The starting design is a 126-residue nanobody set against an acyl carrier protein from Streptomyces. Every structure and every effect on binding described here comes from computation, not experiment.

Target: MLVSYQTLAGYVSYHFGIEAETLRPDLTFEDLEMDSLALMELVVVIESETGIQIPDDAGEIGPHTTLAEAAAAVSRIAECAAR

Starting design: EVQLLESGGGLVQAGDSLRLSCAASGRTPPPVLSGWFRQAPGKEREFVAAIVWVDGSTYYADSVKGRFTISRDNAKNTVYLQMNSLKPEDTAIYYCAASSLFDESGPSEPSGYQYWGQGTQVTVSS

Folding the sequences together gives this model.
Amino acid sequence: MLVSYQTLAGYVSYHFGIEAETLRPDLTFEDLEMDSLALMELVVVIESETGIQIPDDAGEIGPHTTLAEAAAAVSRIAECAAR
Amino acid sequence: EVQLLESGGGLVQAGDSLRLSCAASGRTPPPVLSGWFRQAPGKEREFVAAIVWVDGSTYYADSVKGRFTISRDNAKNTVYLQMNSLKPEDTAIYYCAASSLFDESGPSEPSGYQYWGQGTQVTVSS
């Protein structure tokens, strides 16, 4: 099992206090007004809760990444780290 | 460390209502999935109800549909189970559970939950 959209969106809603009903898979982090510090904090939350280590140069997680794309990207990272 | 604590259990008569609460204390992980399970003497732990944080979706075992309602209070980080029209067969220890992960295993599997309360006894007499 990997990181689902529901899991990632839950972290965003809970940790940053964003109303859960406003989240959709096609929203970007920029749409949510999350700056680079907020994204770094989200990565820390993901690593803490899942045990996945996300490389600093994983360019698939940035301001223009959607929530669904970020969940998929984290899941791919987890699959590669399992080697 | 997170601690889940159930409350609201007790002895009631058939037809009565009870409201269970599940409060989290300590450093709480994101409550992506919250649920209630129960275990009667001599039986396996069975799914009762679940709620998903991000979309508010609720899930119920067939045996409780229409009688039980799961809900949450985001401000208090508390999950509730309203149990109406209680029957003697609802007698069990009720456990709240939570997970910071939700996947396609679905909300009804105990293995999908990372954190468990100690349980609260509900006894329904005729």

Numbering is sequential along each chain rather than by an antibody scheme, and changes are always to the binder.

All three binding loops meet a mostly helical patch of the target. In CDR1, T28 hydrogen-bonds to target Y14, P30 rests against target Y11, Y14 and E49, P31 against Y14, and V32 against T7 and Y11. In CDR2, V54 covers target Q6 and A9. In CDR3, S100 hydrogen-bonds to target E49 and, through backbone, to Y11. L101 touches target M1, while F102 lies against target Q6 and makes backbone hydrogen bonds to S4 and T7.

## Trial 1

The D103M variant, built from the starting design, is predicted to be the weaker binder. The CDR3 aspartate has no steady target contact, and methionine only grazes target L2, while binder L101 gains a contact with target T50. These small additions do not explain the decline.

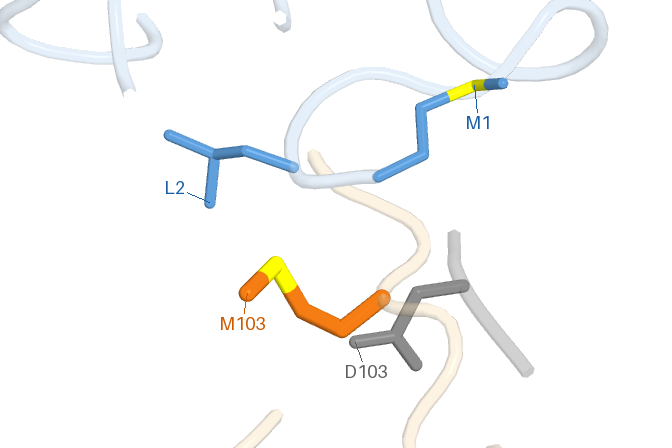
D103M near target M1 and L2, with the old side chain gray, the new one orange and target residues blue. Only one of the repeated predictions is pictured each time, with dashes for its possible hydrogen bonds; the discussion ignores those that don't recur across predictions.

## Trial 2

With S100G/G106F in place, predicted binding falls, and the complex cannot be modelled with confidence. Glycine removes the hydroxyl that bonds to target E49, and phenylalanine adds bulk at a CDR3 position with no steady contact. Either could be responsible.

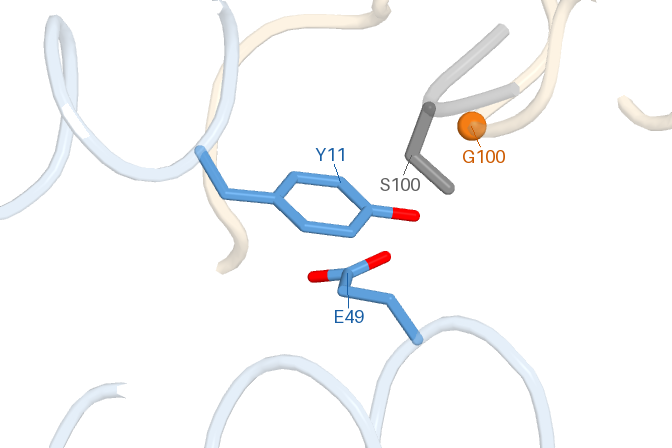
S100G with target Y11 and E49.

## Trial 3

Under F102E, computed affinity goes down sharply, and no reliable pose emerges. Glutamate could in principle keep the backbone bonds to target S4 and T7, so the likely problem is trading an aromatic ring against target Q6 for a charge that is costly to bury.

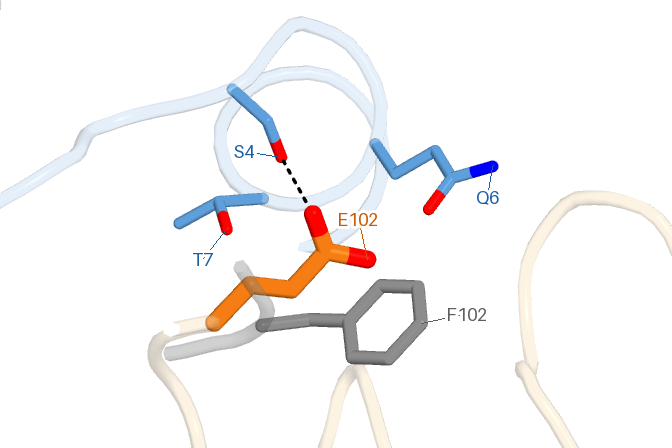
F102E with target S4, Q6 and T7.

## Trial 4

The P31L/V54H variant is expected to bind far more weakly than the running best, and its placement is uncertain. It gives up a rigid proline against target Y14 and puts a larger, polar ring where valine meets target Q6 and A9. The two effects cannot be separated.

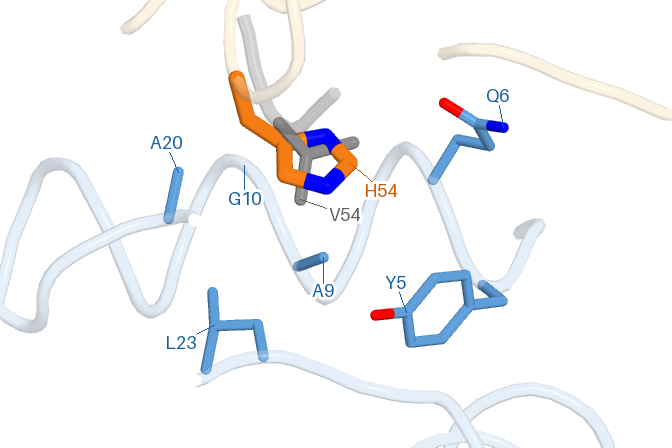
V54H with target Q6, A9, G10 and A20.

## Trial 5

With P107A in place, modelled binding rises. Neither residue makes steady target contact from this CDR3 position, but binder V54 now also reaches target G10. Releasing the proline's backbone constraint may let the nanobody settle differently. P107A is carried forward.

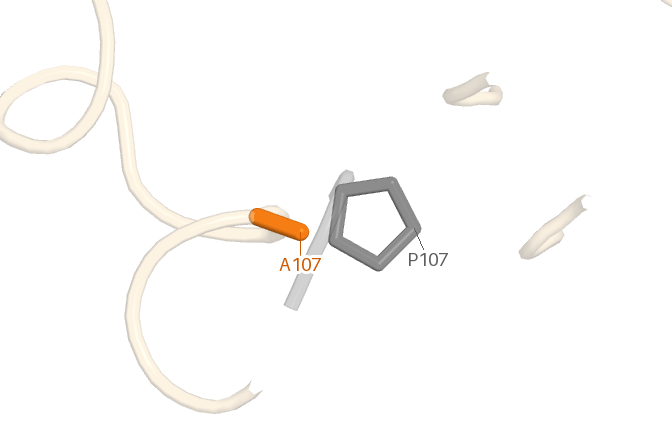
P107A, with no target residue close enough to be drawn.

## Trial 6

Under P30L/S100V, predicted affinity drops steeply, leaving no dependable pose. Both changes affect residues that meet target Y11 and E49. Leucine lacks proline's compact ring, and valine cannot donate serine's side-chain hydrogen bond, so either may disturb this shared patch.

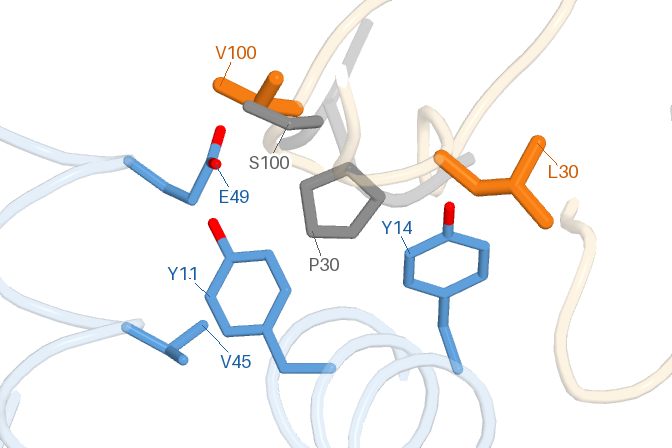
P30L/S100V with target Y11, Y14, V45 and E49.

## Trial 7

The V32P/S100T variant is computed to be a much weaker binder, with no trustworthy placement. Proline restricts the backbone where valine sits against target T7 and Y11. Threonine keeps a hydroxyl but adds a methyl beside target E49. This pair alone cannot show which matters.

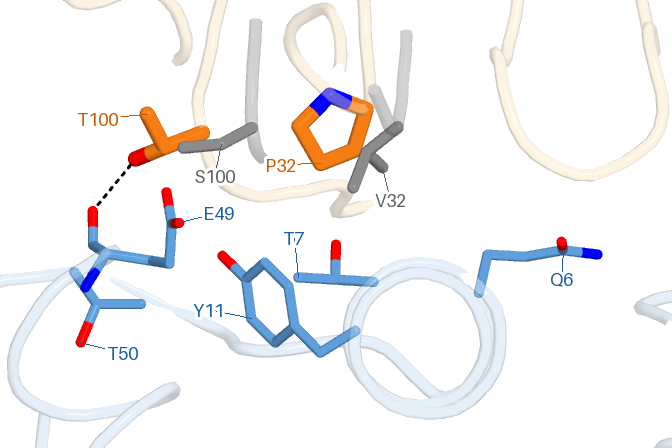
V32P/S100T with target Q6, T7, Y11, E49 and T50.

## Trial 8

With P29S/P31I in place, predicted binding rises. P29 only brushes target Y14 and E49, whereas serine hydrogen-bonds to E49, a natural partner for a hydroxyl. I31 loses the proline's contact with target Y14, and binder V32 gains one with target G10. The new bond plausibly helps, though neither change is tested alone. Both join the running best.

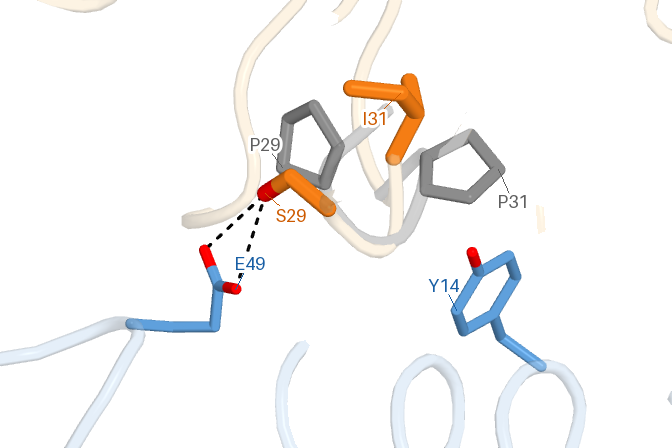
P29S/P31I with target Y14 and E49.

## Trial 9

Under P30H/V32I, modelled affinity goes down heavily, and the pose becomes uncertain. Both side chains grow: one against target Y11, Y14 and E49, the other against target T7, G10 and Y11. Crowding around that shared tyrosine is a possible cause.

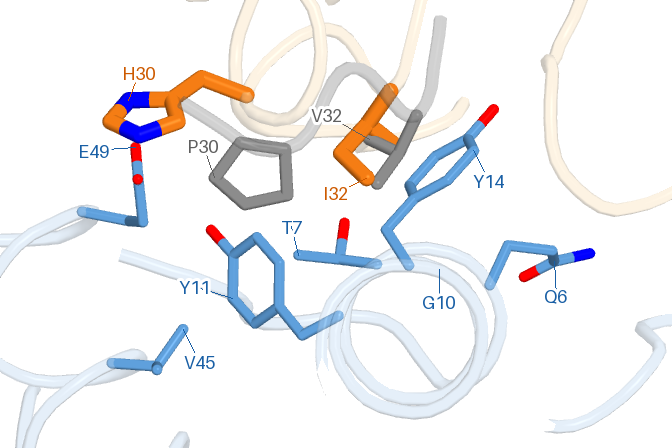
P30H/V32I with target T7, G10, Y11, Y14 and E49.

## Trial 10

The R27Q/S100T variant is predicted to be neither stronger nor weaker, so the running best stays. In CDR1, glutamine preserves arginine's packing and backbone bond with target Y14. T100 keeps the backbone bond to target Y11 but loses contact with E49. That apparent tolerance makes V32P the likelier culprit in trial 7, although the backgrounds differ.

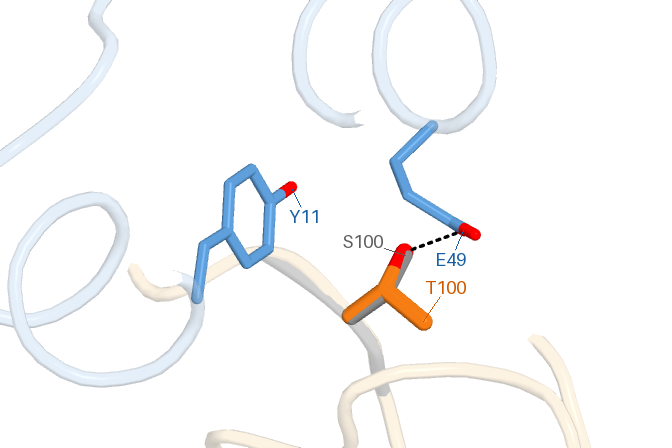
S100T with target Y11 and E49.

## Trial 11

With V54L/S100R in place, computed binding falls sharply. Leucine touches target Q6, A9 and A20, as valine does in the running best. Arginine keeps the backbone bond to target Y11 and forms a salt bridge with E49. However, binder S29 loses its bond to E49 and V32 its contact with target G10, suggesting that the added bulk displaces CDR1.

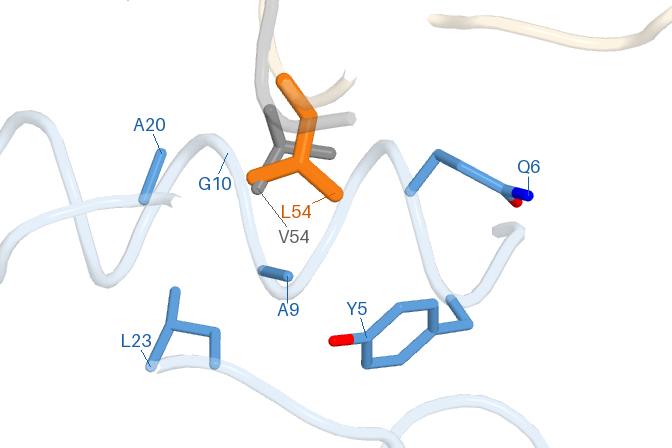
V54L with target Q6, A9, G10 and A20.

## Trial 12

Under S29F/S100Y, expected affinity goes down markedly. F29 only skims target Y14 and E49, and Y100 retains just the backbone bond to target Y11. Both serine bonds to E49 disappear, probably leaving its carboxylate poorly satisfied between bulky rings.

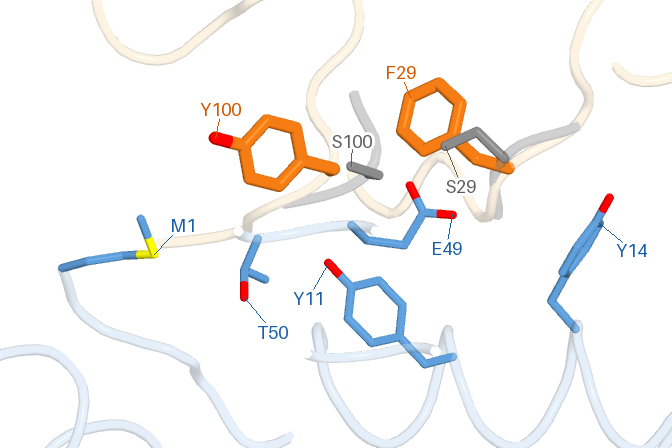
S29F/S100Y with target Y11, Y14, E49 and T50.

## Trial 13

The S100L/F102M variant is modelled as far weaker and has no reliable pose. Leucine offers target E49 no side-chain donor, and methionine replaces the flat ring against target Q6 with a flexible chain. The result fits trial 3 without isolating either change.

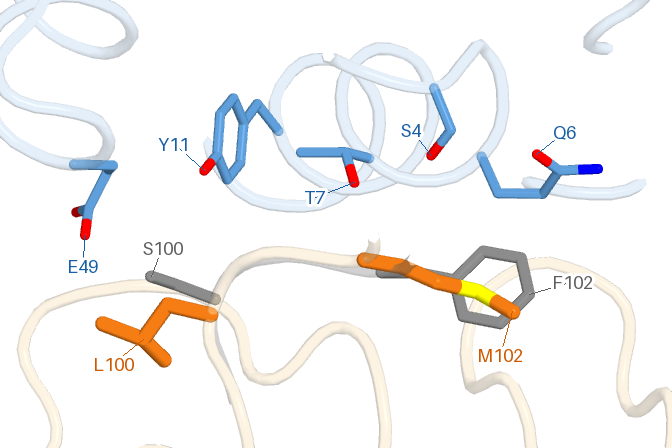
S100L/F102M with target S4, Q6, T7, Y11 and E49.

## Trial 14

With S100N/G106Y in place, predicted binding rises. Asparagine keeps the backbone bond to target Y11 and hydrogen-bonds to both the side chain and the backbone of target E49. Y106, like the glycine, has no steady contact, while binder D103 now rests against target L2. The extra bond is an appealing explanation, but tyrosine may also help by shaping the loop. Both changes are kept.

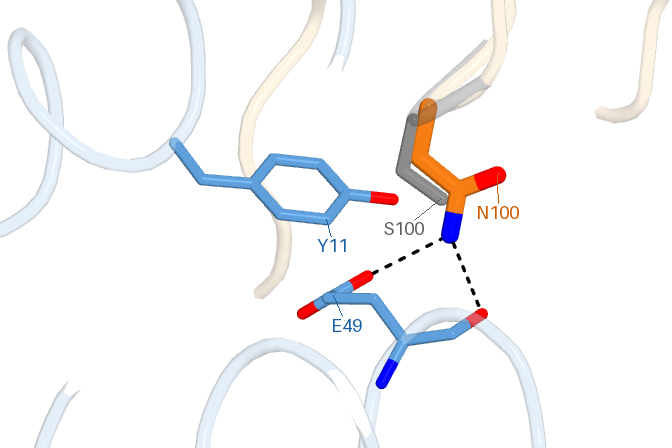
S100N with target Y11 and E49.

## Trial 15

Under S29N, computed affinity goes down. Asparagine makes only glancing contact with target E49 and loses serine's hydrogen bond, despite a new contact between binder V54 and target G10. A donor here seems to need the right length and geometry.

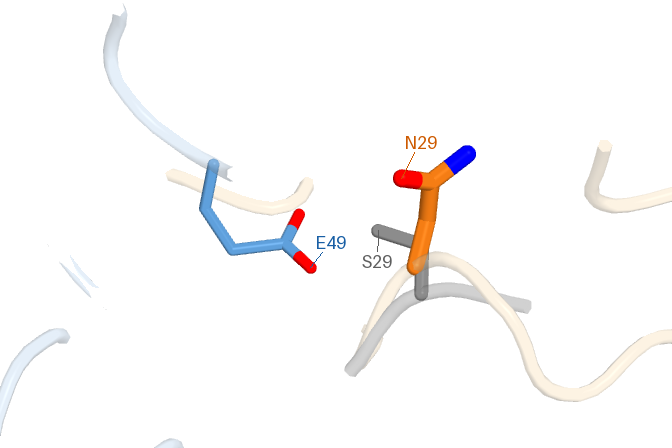
S29N with target E49.

## Trial 16

The P30Y/D103W variant is predicted to be much the weaker binder, and its pose is unresolved. Large rings replace the proline against target Y11, Y14 and E49 and the aspartate against target L2. Either might be too big for its site.

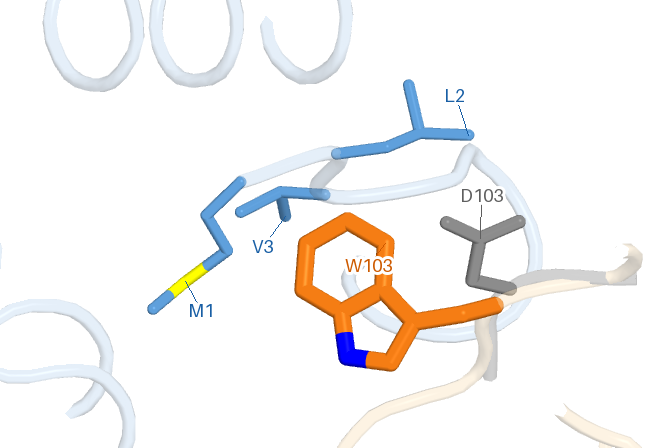
D103W with target M1, L2 and V3, the variant laid onto the earlier design's pose.

## Trial 17

With S29F/N100G in place, modelled binding falls steeply. Phenylalanine now packs broadly against target Y11, Y14, H15, V45 and E49, and binder V54 reaches target G10. But G100 keeps only the backbone bond to target Y11, and neither position hydrogen-bonds to E49. The added packing apparently cannot replace those polar contacts.

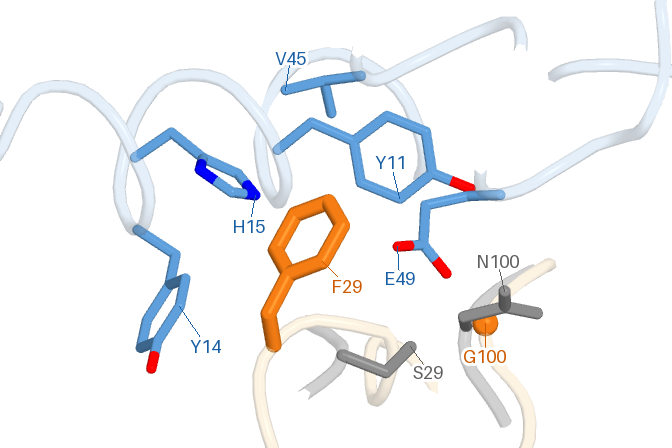
S29F/N100G with target Y11, Y14, H15, V45 and E49.

## Trial 18

Under P30I/V54I, predicted affinity goes down substantially. I30 touches target E49 but loses both target tyrosines, and binder S29 loses its bond to E49. I54 adds target G10 to its contacts, and binder R27 gains a salt bridge with E49. The disruption of CDR1 seems to outweigh these gains.

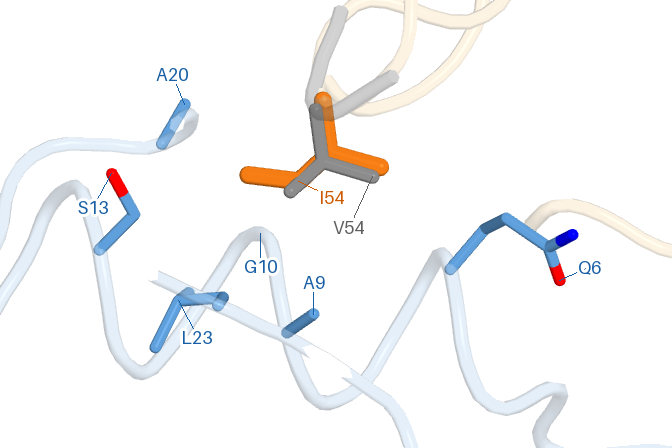
V54I with target Q6, A9, G10 and A20.

## The resulting design

The best design comes from trial 14 and carries P29S/P31I/S100N/G106Y/P107A. It is predicted to bind far better than the start, with a confidently modelled interface.

Final design: EVQLLESGGGLVQAGDSLRLSCAASGRTSPIVLSGWFRQAPGKEREFVAAIVWVDGSTYYADSVKGRFTISRDNAKNTVYLQMNSLKPEDTAIYYCAASNLFDESYASEPSGYQYWGQGTQVTVSS

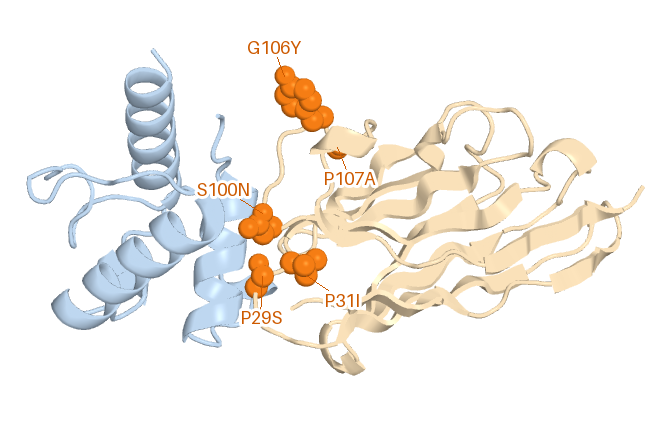
The whole final complex, with the target pale blue, the binder pale orange and side chains that differ from the start as orange spheres.

## What this target wants

The predictions favor compact, neutral hydrogen-bond donors around target E49: serine at binder position 29 and asparagine at 100, which also bonds through backbone to target Y11. Threonine at 100 appears tolerable, but variants with glycine, hydrophobic or bulky residues there all fare worse. Neither variant that gains a salt bridge to E49 comes out ahead.

Against the target's helical face, they favor small nonpolar side chains: P30 on target Y11 and Y14, V32 on T7, G10 and Y11, and V54 on Q6, A9 and A20. Every replacement at these positions accompanies a large predicted loss, though always alongside another change. Toward the target's N-terminus, they favor aromatic F102 against target Q6, with its backbone bonds to S4 and T7, and D103 over methionine beside target L2.

Positions without steady contact can matter too, as P107A shows. The main things to avoid are glutamate at 102, extra bulk in the close-fitting core, and trading hydrogen bonds to target E49 for more hydrophobic contact.